Side-chain changes in a minibinder against dihydroneopterin aldolase

The target is dihydroneopterin aldolase from Sphingomonas sanxanigenens.

Target sequence: MAAAPGRMLLFVRGLEVAASVGIYPDERRARQTLLVDAELEVDPPRADTIGETVDYDLVPRTVERLLAAQHYDLVEIIAMTLADALLEDRRVHRVRVCLTKPGAMPGDAVAGAVWRAGRE

Starting binder sequence: MTENERVQAERRKRIRGLPQAGRRQAFLDFLDAQLTIARVQARYVPSATAEDMIARLRENAELNFDLPEEDQGFAEEQTALAVAEIRRIFAQ

Predicted complex (target, then binder):
């Protein structure tokens, strides 16, 4: 059995975004901070050059595109949608998206969603 | 005015102030986002329908874009293509 090839994971952690999310009337009228963490399994670069790597800015650009013109009822749908959008780049093979909605729980508890997706 | 209404109004104003290529690219990016949302809904939400996605697309376009007359034909053509794609997604 041949040794498995290495995996390249790129990540963005702690991205704060203002999102229109939630089921309550007040939530449809205002934006809330979401924290976005994303891990992308990508092809390793084949040469030491910028054109051989996935741009880290892919994540914040994709988030802005998906959240700018749309209200979402559920953070789960945001996570699924962001993952599918990131997978549109053929160099991205798997993603893990974690969305945290600060202040959704009493005290210091936090709530959020994690979605994992990939190409077969 | 709510925060979302203010954000939408500022977006309409900013986009209208762009050169034609920029306005049209912003509209294409918006349609691409709507298609991505539709694919997720079709895949994971059994109660989702093409008609609901199309209605949401049209409402969001009206809230976020104030395109000048010269862009109306482009926007109508591209919207028709996106609507057809949403129907194809849900027909599978």
């Amino acid at each position: 059995m041949a040794a498995a090839p290495g995996r390249m994971l790129l990540f963005v952690r702690g991205l704060e975004v203002a999102a229109s999310v939630g089921i309550y009337p007040d939530e449809r009228r205002a934006r809330q901070t979401l924290l976005v963490d994303a891990e992308l399994e990508v092809d390793p670069p084949r040469a030491d050059t910028i054109g051989e790597t996935v741009d880290y800015d892919l994540v914040p650009r994709t988030v802005e595109r998906l959240l700018a013109a749309q209200h979402y009822d559920l953070v789960e749908i945001i996570a699924m949608t962001l993952a599918d959008a990131l997978l549109e780049d053929r160099r991205v093979h798997r993603v893990r998206v974690c969305l945290t909605k600060p202040g959704a729980m009493p005290g210091d508890a936090v709530a959020g969603a994690v979605w994992r997706a990939g190409r077969e | 005015m709510t925060e979302n209404e203010r954000v939408q109004a500022e977006r309409r104003k900013r986009i209208r102030g762009l050169p034609q290529a920029g306005r049209r690219q912003a509209f294409l990016d918006f349609l691409d986002a709507q298609l991505t949302i539709a694919r997720v809904q079709a895949r994971y939400v059994p109660s989702a329908t093409a008609e609901d996605m199309i209605a949401r697309l049209r409402e969001n376009a009206e809230l976020n874009f104030d395109l000048p007359e010269e862009d109306q034909g482009f926007a109508e053509e591209q919207t028709a293509l996106a609507v057809a794609e949403i129907r194809r997604i849900f027909a599978q």

Every structure and binding effect described here is computed rather than measured.

The first candidate changes A33->E in the binder's second helix, and predicted binding is weaker. A33 rests against target R65, whereas the glutamate version cannot be placed reliably on the target. An acid might be expected to suit a neighboring arginine, but the site may have little room for a long, charged side chain. A33 stays.

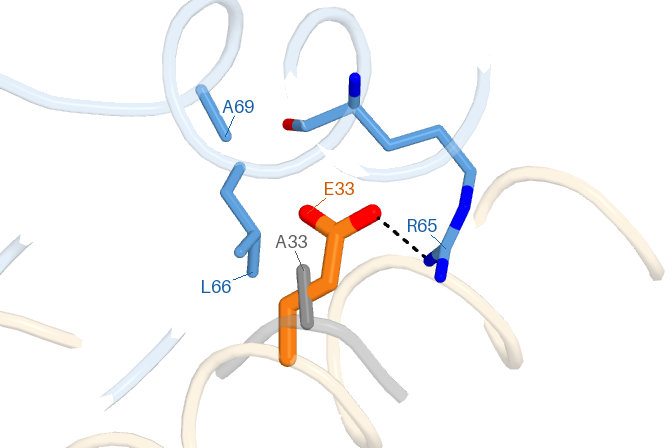
A33->E near target R65, L66 and A69, with the old side chain gray, the new one orange and target residues blue. Dashes in these pictures mark polar contacts in a single prediction; the text follows the consensus of the predictions, so the two can differ.

With N60->Q in the third helix, predicted binding is weaker. Binder N60 forms a hydrogen bond with target Q70, and the glutamine version has no dependable bound arrangement. Both side chains end in an amide, so the extra methylene may carry that group past its useful position. N60 is retained.

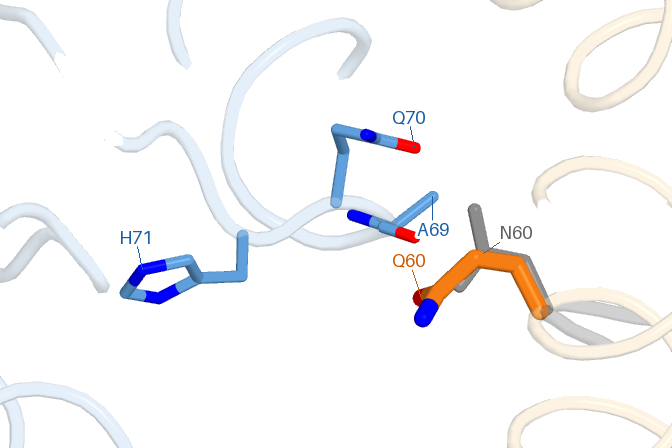
N60->Q beside target A69, Q70 and H71.

The pair V7->Y/D29->G makes predicted binding stronger. In the first helix, tyrosine takes over valine's contact with target R31, offering a broad ring of the kind that often packs well against arginine. Position 29, in the second helix, only grazes target R65 before and after. Elsewhere, binder T36 gains packing on target T81 and binder N64 a hydrogen bond to the target's A69 backbone, while binder E3 and A33 lose contacts. Neither change can be credited alone, and both enter the working design.

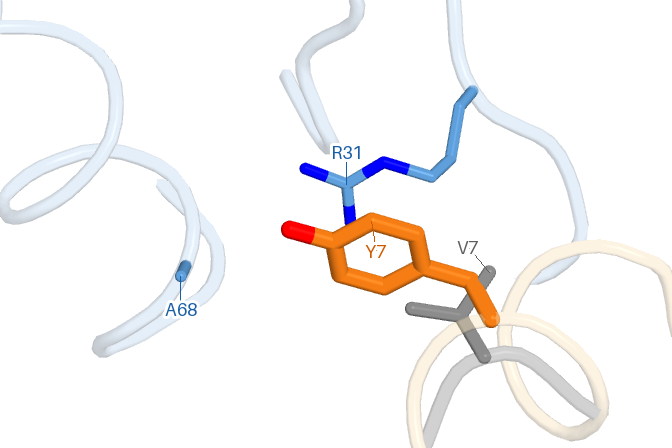
V7->Y with target R31 and A68.

Y7->H gives weaker predicted binding. Histidine still lies against target R31, but binder N4 trades its hydrogen bond to that arginine's side chain for one to its backbone, and binder T36 and N60 lose packing on target D84 and Q70. The smaller, more polar ring may cover R31 less effectively. Y7 remains.

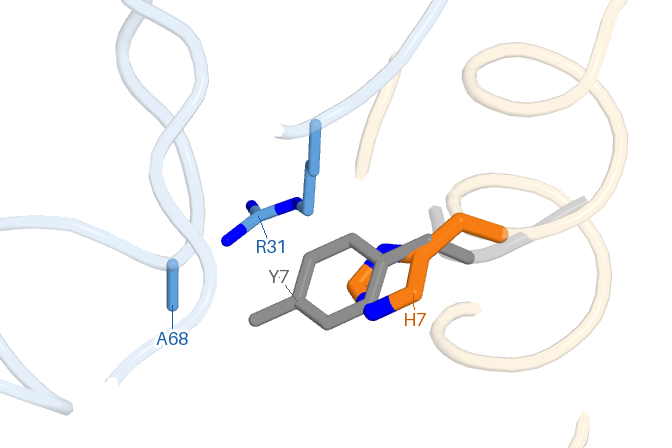
Y7->H with target R31 and A68.

For G29->T, predicted binding is weaker. Threonine presses against target R65, which glycine hardly reaches, but binder T36 loses its packing on target T81 and D84. The branched side chain may nudge the second helix, adding contact in one place at a cost farther along. The working design keeps G29.

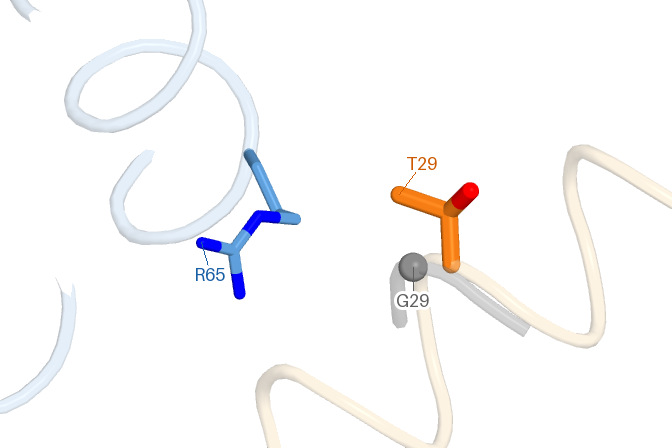
G29->T next to target R65.

The candidate N4->Y/Y44->L has much weaker predicted binding. Binder N4, at the start of the first helix, hydrogen-bonds to target S20 and R31 and to the backbone of R28 and R29. Binder Y44, far along the second helix, packs against target M80 and W115. The altered binder has no reliable placement. Losing either the compact amide or the aromatic surface could be responsible, and neither change is kept.

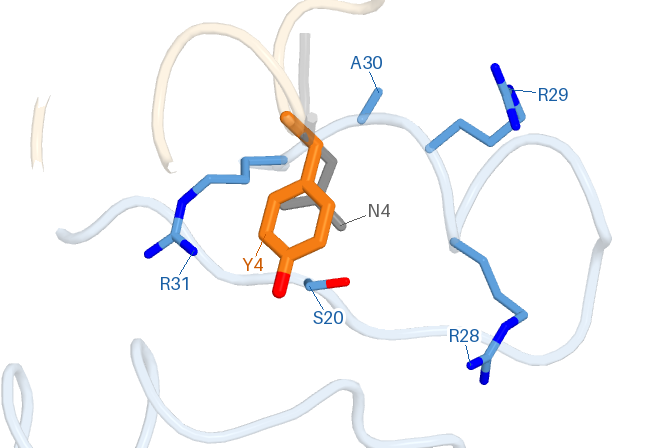
N4->Y among target S20, R28, R29, A30 and R31.

Under Y7->G/N64->T, predicted binding is much weaker. Glycine removes the ring that covers target R31 and tends to destabilize helices. Threonine shortens binder N64, a third-helix residue that hydrogen-bonds to the target backbone at A68 and A69. No trustworthy complex emerges, and the two effects cannot be separated. Y7 and N64 both stay.

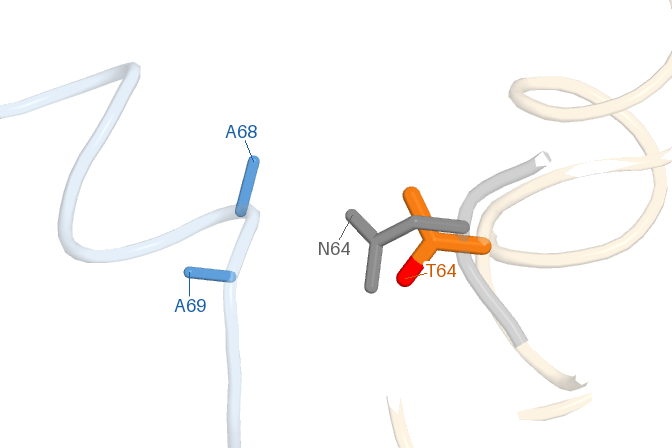
N64->T beside target A68 and A69.

E3->I yields much weaker predicted binding. Binder E3 opens the first helix, touching target A30 and making a backbone-to-backbone hydrogen bond with target R29. With isoleucine, the binder's position becomes uncertain. An acidic residue generally suits the start of a helix and may also suit this arginine-rich patch, whereas a branched hydrocarbon offers neither advantage. E3 is retained.

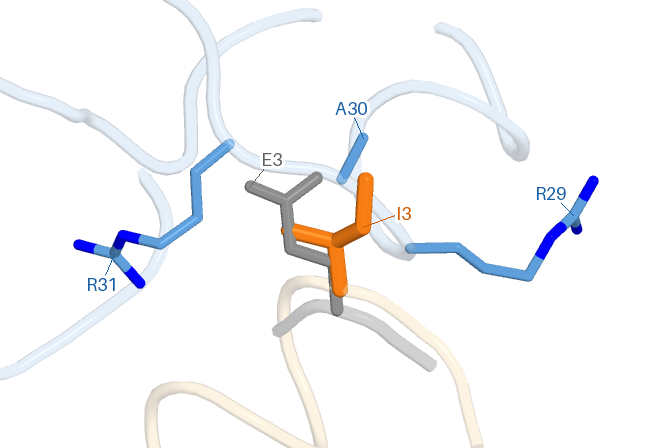
E3->I with target R29, A30 and R31.

With I37->Y in the second helix, predicted binding is much stronger. Isoleucine packs against target Q70, Y72 and T81; tyrosine keeps Q70 and Y72 and reaches I77 in place of T81. Binder R56 also gains hydrogen bonds to target Q70 and the H71 backbone, and binder N64 packs on target A69. The ring probably fills this partly polar, partly hydrophobic site better and helps seat the third helix. Y37 joins the working design.

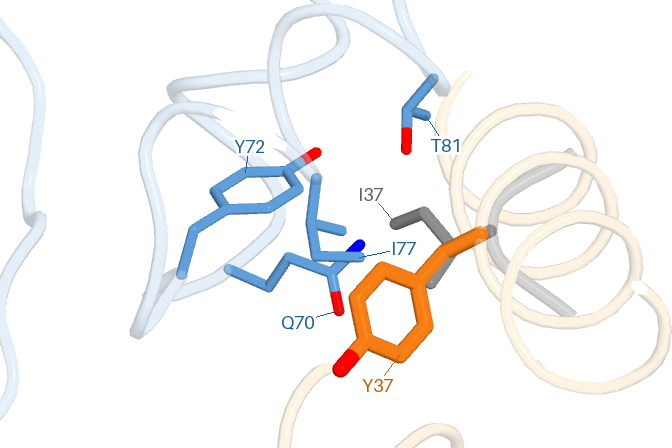
I37->Y among target Q70, Y72, I77 and T81.

Q8->A/A33->R makes predicted binding much weaker. Binder Q8, in the first helix, only brushes target R31 and A68, and alanine there has no consistent contact. R33 preserves alanine's current contact with target L66 and adds a salt bridge to target E88. However, binder D32 loses its salt bridge to target R65, and binder R56 its hydrogen bond to target Q70. Crowding at position 33 is plausible, although Q8->A may contribute. Both changes are dropped.

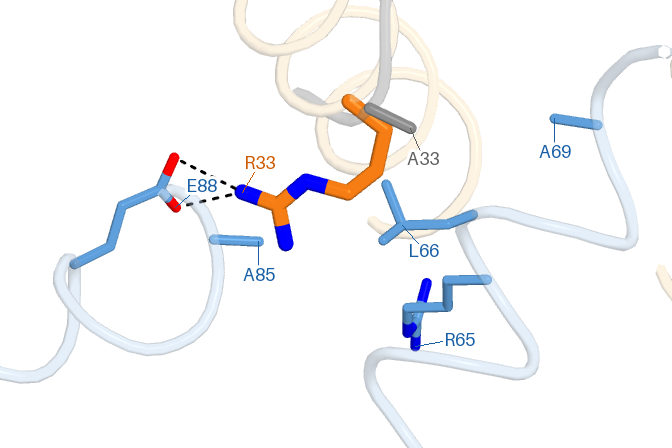
A33->R with target R65, L66, A69, A85 and E88.

Predicted binding for Y37->Q is weaker. Glutamine still touches target Y72 and I77 and forms its own hydrogen bond to target Q70, but binder R56 loses its bonds to Q70 and the H71 backbone. Together with the isoleucine result, this suggests that the site favors a broad ring over either a flexible amide or a branched hydrocarbon. Y37 stays.

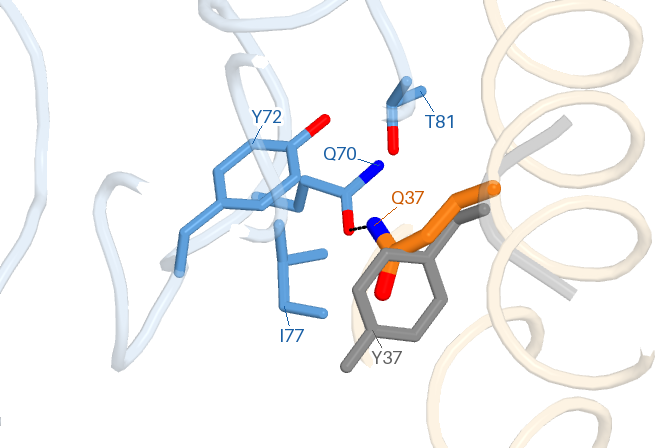
Y37->Q among target Q70, Y72, I77 and T81.

When R39->D is made in the second helix, predicted binding is much weaker. In the working design, binder R39 makes only marginal contact with target E88, while aspartate places a negative charge close to target D84. Repulsion from this acidic face is the likely cause, and added contacts from binder E3 and N4 to target R31 do not compensate. R39 is kept.

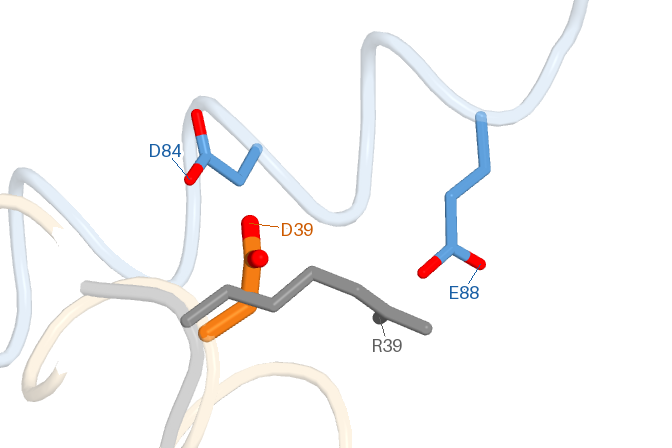
R39->D near target D84 and E88.

E3->W results in much weaker predicted binding. Tryptophan packs against target A30 and R31 but lacks the backbone hydrogen bond that E3 makes with target R29. Binder T36 also loses contact with target D84. The bulky ring may disturb the fit of the helix's first turn, and the charge is lost as well. E3 remains.

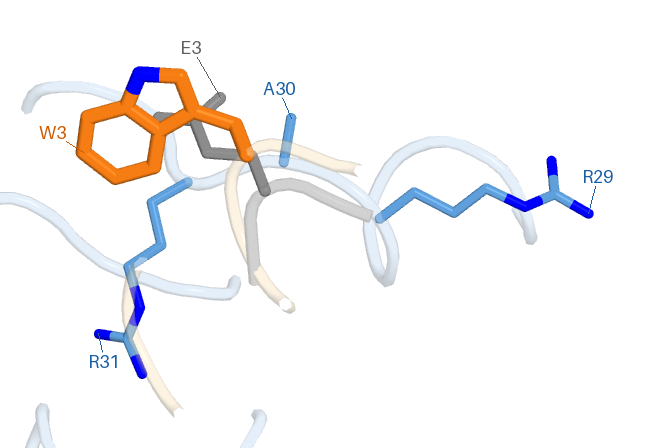
E3->W with target R29, A30 and R31.

For A33->K, predicted binding is much weaker. Lysine keeps the contact with target L66, reaches A85 and forms a salt bridge with E88. As with arginine, binder D32 loses its salt bridge to target R65, and binder R56 its hydrogen bond to target Q70. This time the losses follow from position 33 alone. Since glutamate is also unfavorable, size seems a better explanation than the sign of the charge. A33 is retained.

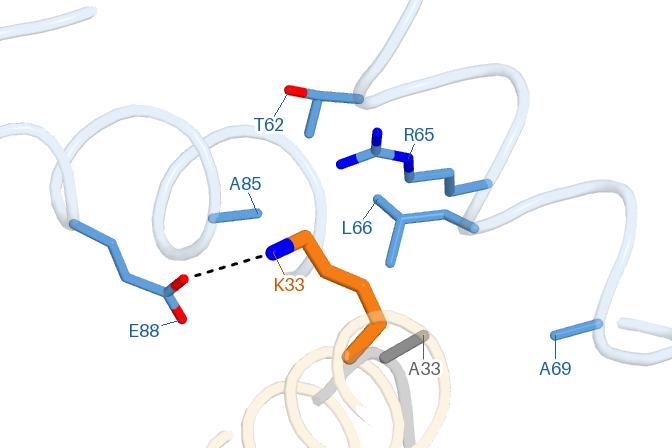
A33->K with target T62, R65, L66, A69, A85 and E88.

The change E3->M leaves predicted binding weaker. Methionine preserves both the backbone hydrogen bond to target R29 and the packing on A30, although binder Y37 loses contact with target Q70. The local contacts do not explain the decline, which may reflect the missing negative charge. The working design keeps E3.

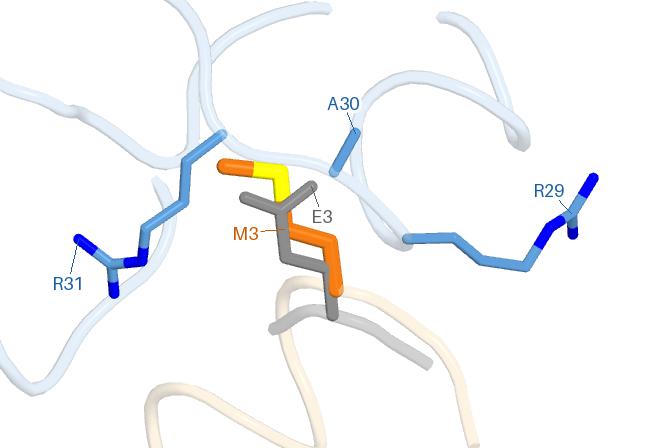
E3->M with target R29, A30 and R31.

With E3->L/R11->Q, predicted binding is weaker. Leucine touches target A30 but loses the backbone hydrogen bond to R29. Farther along the first helix, glutamine fails to maintain binder R11's packing on target A68, and binder Y37 again loses contact with target Q70. The outcome matches the other nonpolar replacements of E3, but either change could account for it. Neither is adopted.

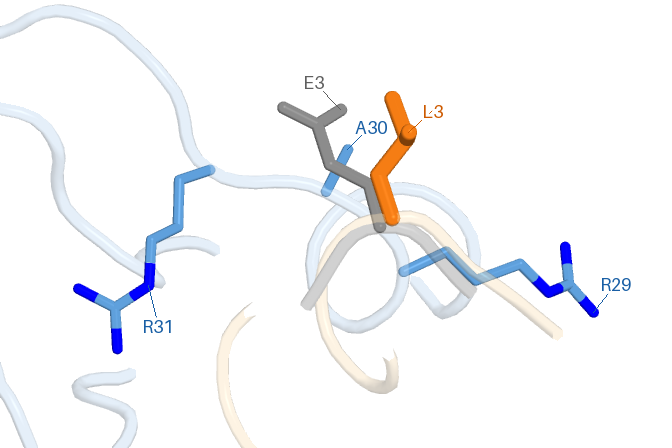
E3->L with target R29, A30 and R31.

E3->D leaves predicted binding essentially unchanged. Aspartate keeps the backbone hydrogen bond to target R29 and the contact with A30, and adds a hydrogen bond to the R31 backbone. It is the only replacement so far tolerated here, which suggests that acidic character matters more than exact length. With no clear gain, E3 stays.

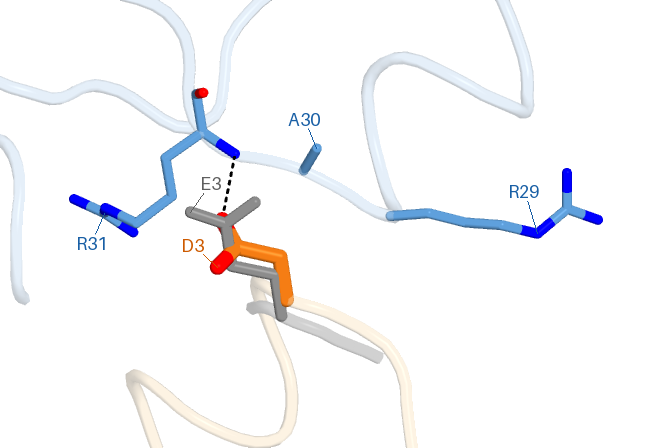
E3->D with target R29, A30 and R31.

With Q34->M in the second helix, predicted binding is stronger. Glutamine only skims target A69 and Q70, whereas methionine packs against Q70. Binder E3 also gains packing on target R31 and a hydrogen bond to its backbone. A flexible, nonpolar side chain may settle against Q70 more readily than an amide that must give up bound water. M34 enters the working design.

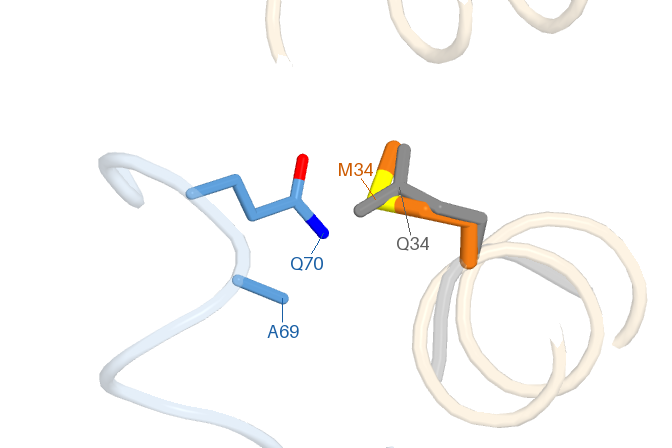
Q34->M beside target A69 and Q70.

The best design overall carries V7->Y/D29->G/Q34->M/I37->Y. Its predicted binding is much stronger than that of the starting design, and its interface is modelled with confidence.

Final binder sequence: MTENERYQAERRKRIRGLPQAGRRQAFLGFLDAMLTYARVQARYVPSATAEDMIARLRENAELNFDLPEEDQGFAEEQTALAVAEIRRIFAQ

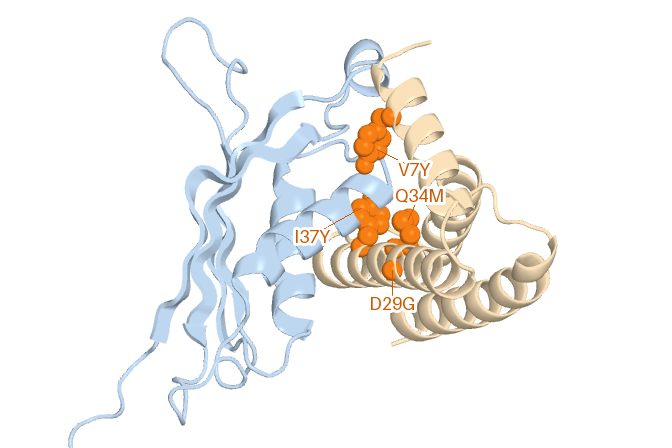
The final complex, with the target pale blue, the binder pale orange and side chains that differ from the start as orange spheres.

The predictions favor a binder that packs closely around target Q70 and Y72. Tyrosine at binder position 37, reaching target I77, gives the largest gain, and methionine at 34 adds to it. From the third helix, binder R56 and N60 meet target Q70, and N64 bonds to the target's A69 backbone. At 60, asparagine is preferred to the longer glutamine.

Along target R28 to R31, the predictions favor an acid at binder position 3 and tyrosine over histidine at 7. Binder N4 supplies hydrogen bonds there, and Y44 covers target M80 and W115 at the far end; these two are tested only together, so their separate importance is uncertain. Binder F30, T36 and V40 pack against target A69 and the helix spanning M80 to A85, but are not varied.

Near target R65 and L66, the predictions favor alanine at binder position 33 and glycine over threonine at 29, with the salt bridge from binder D32 to target R65 intact. They disfavor long, charged side chains at 33, nonpolar ones at 3, and an acid at 39 facing target D84 and E88. A new contact often fails to improve predicted binding when it comes with the loss of existing ones.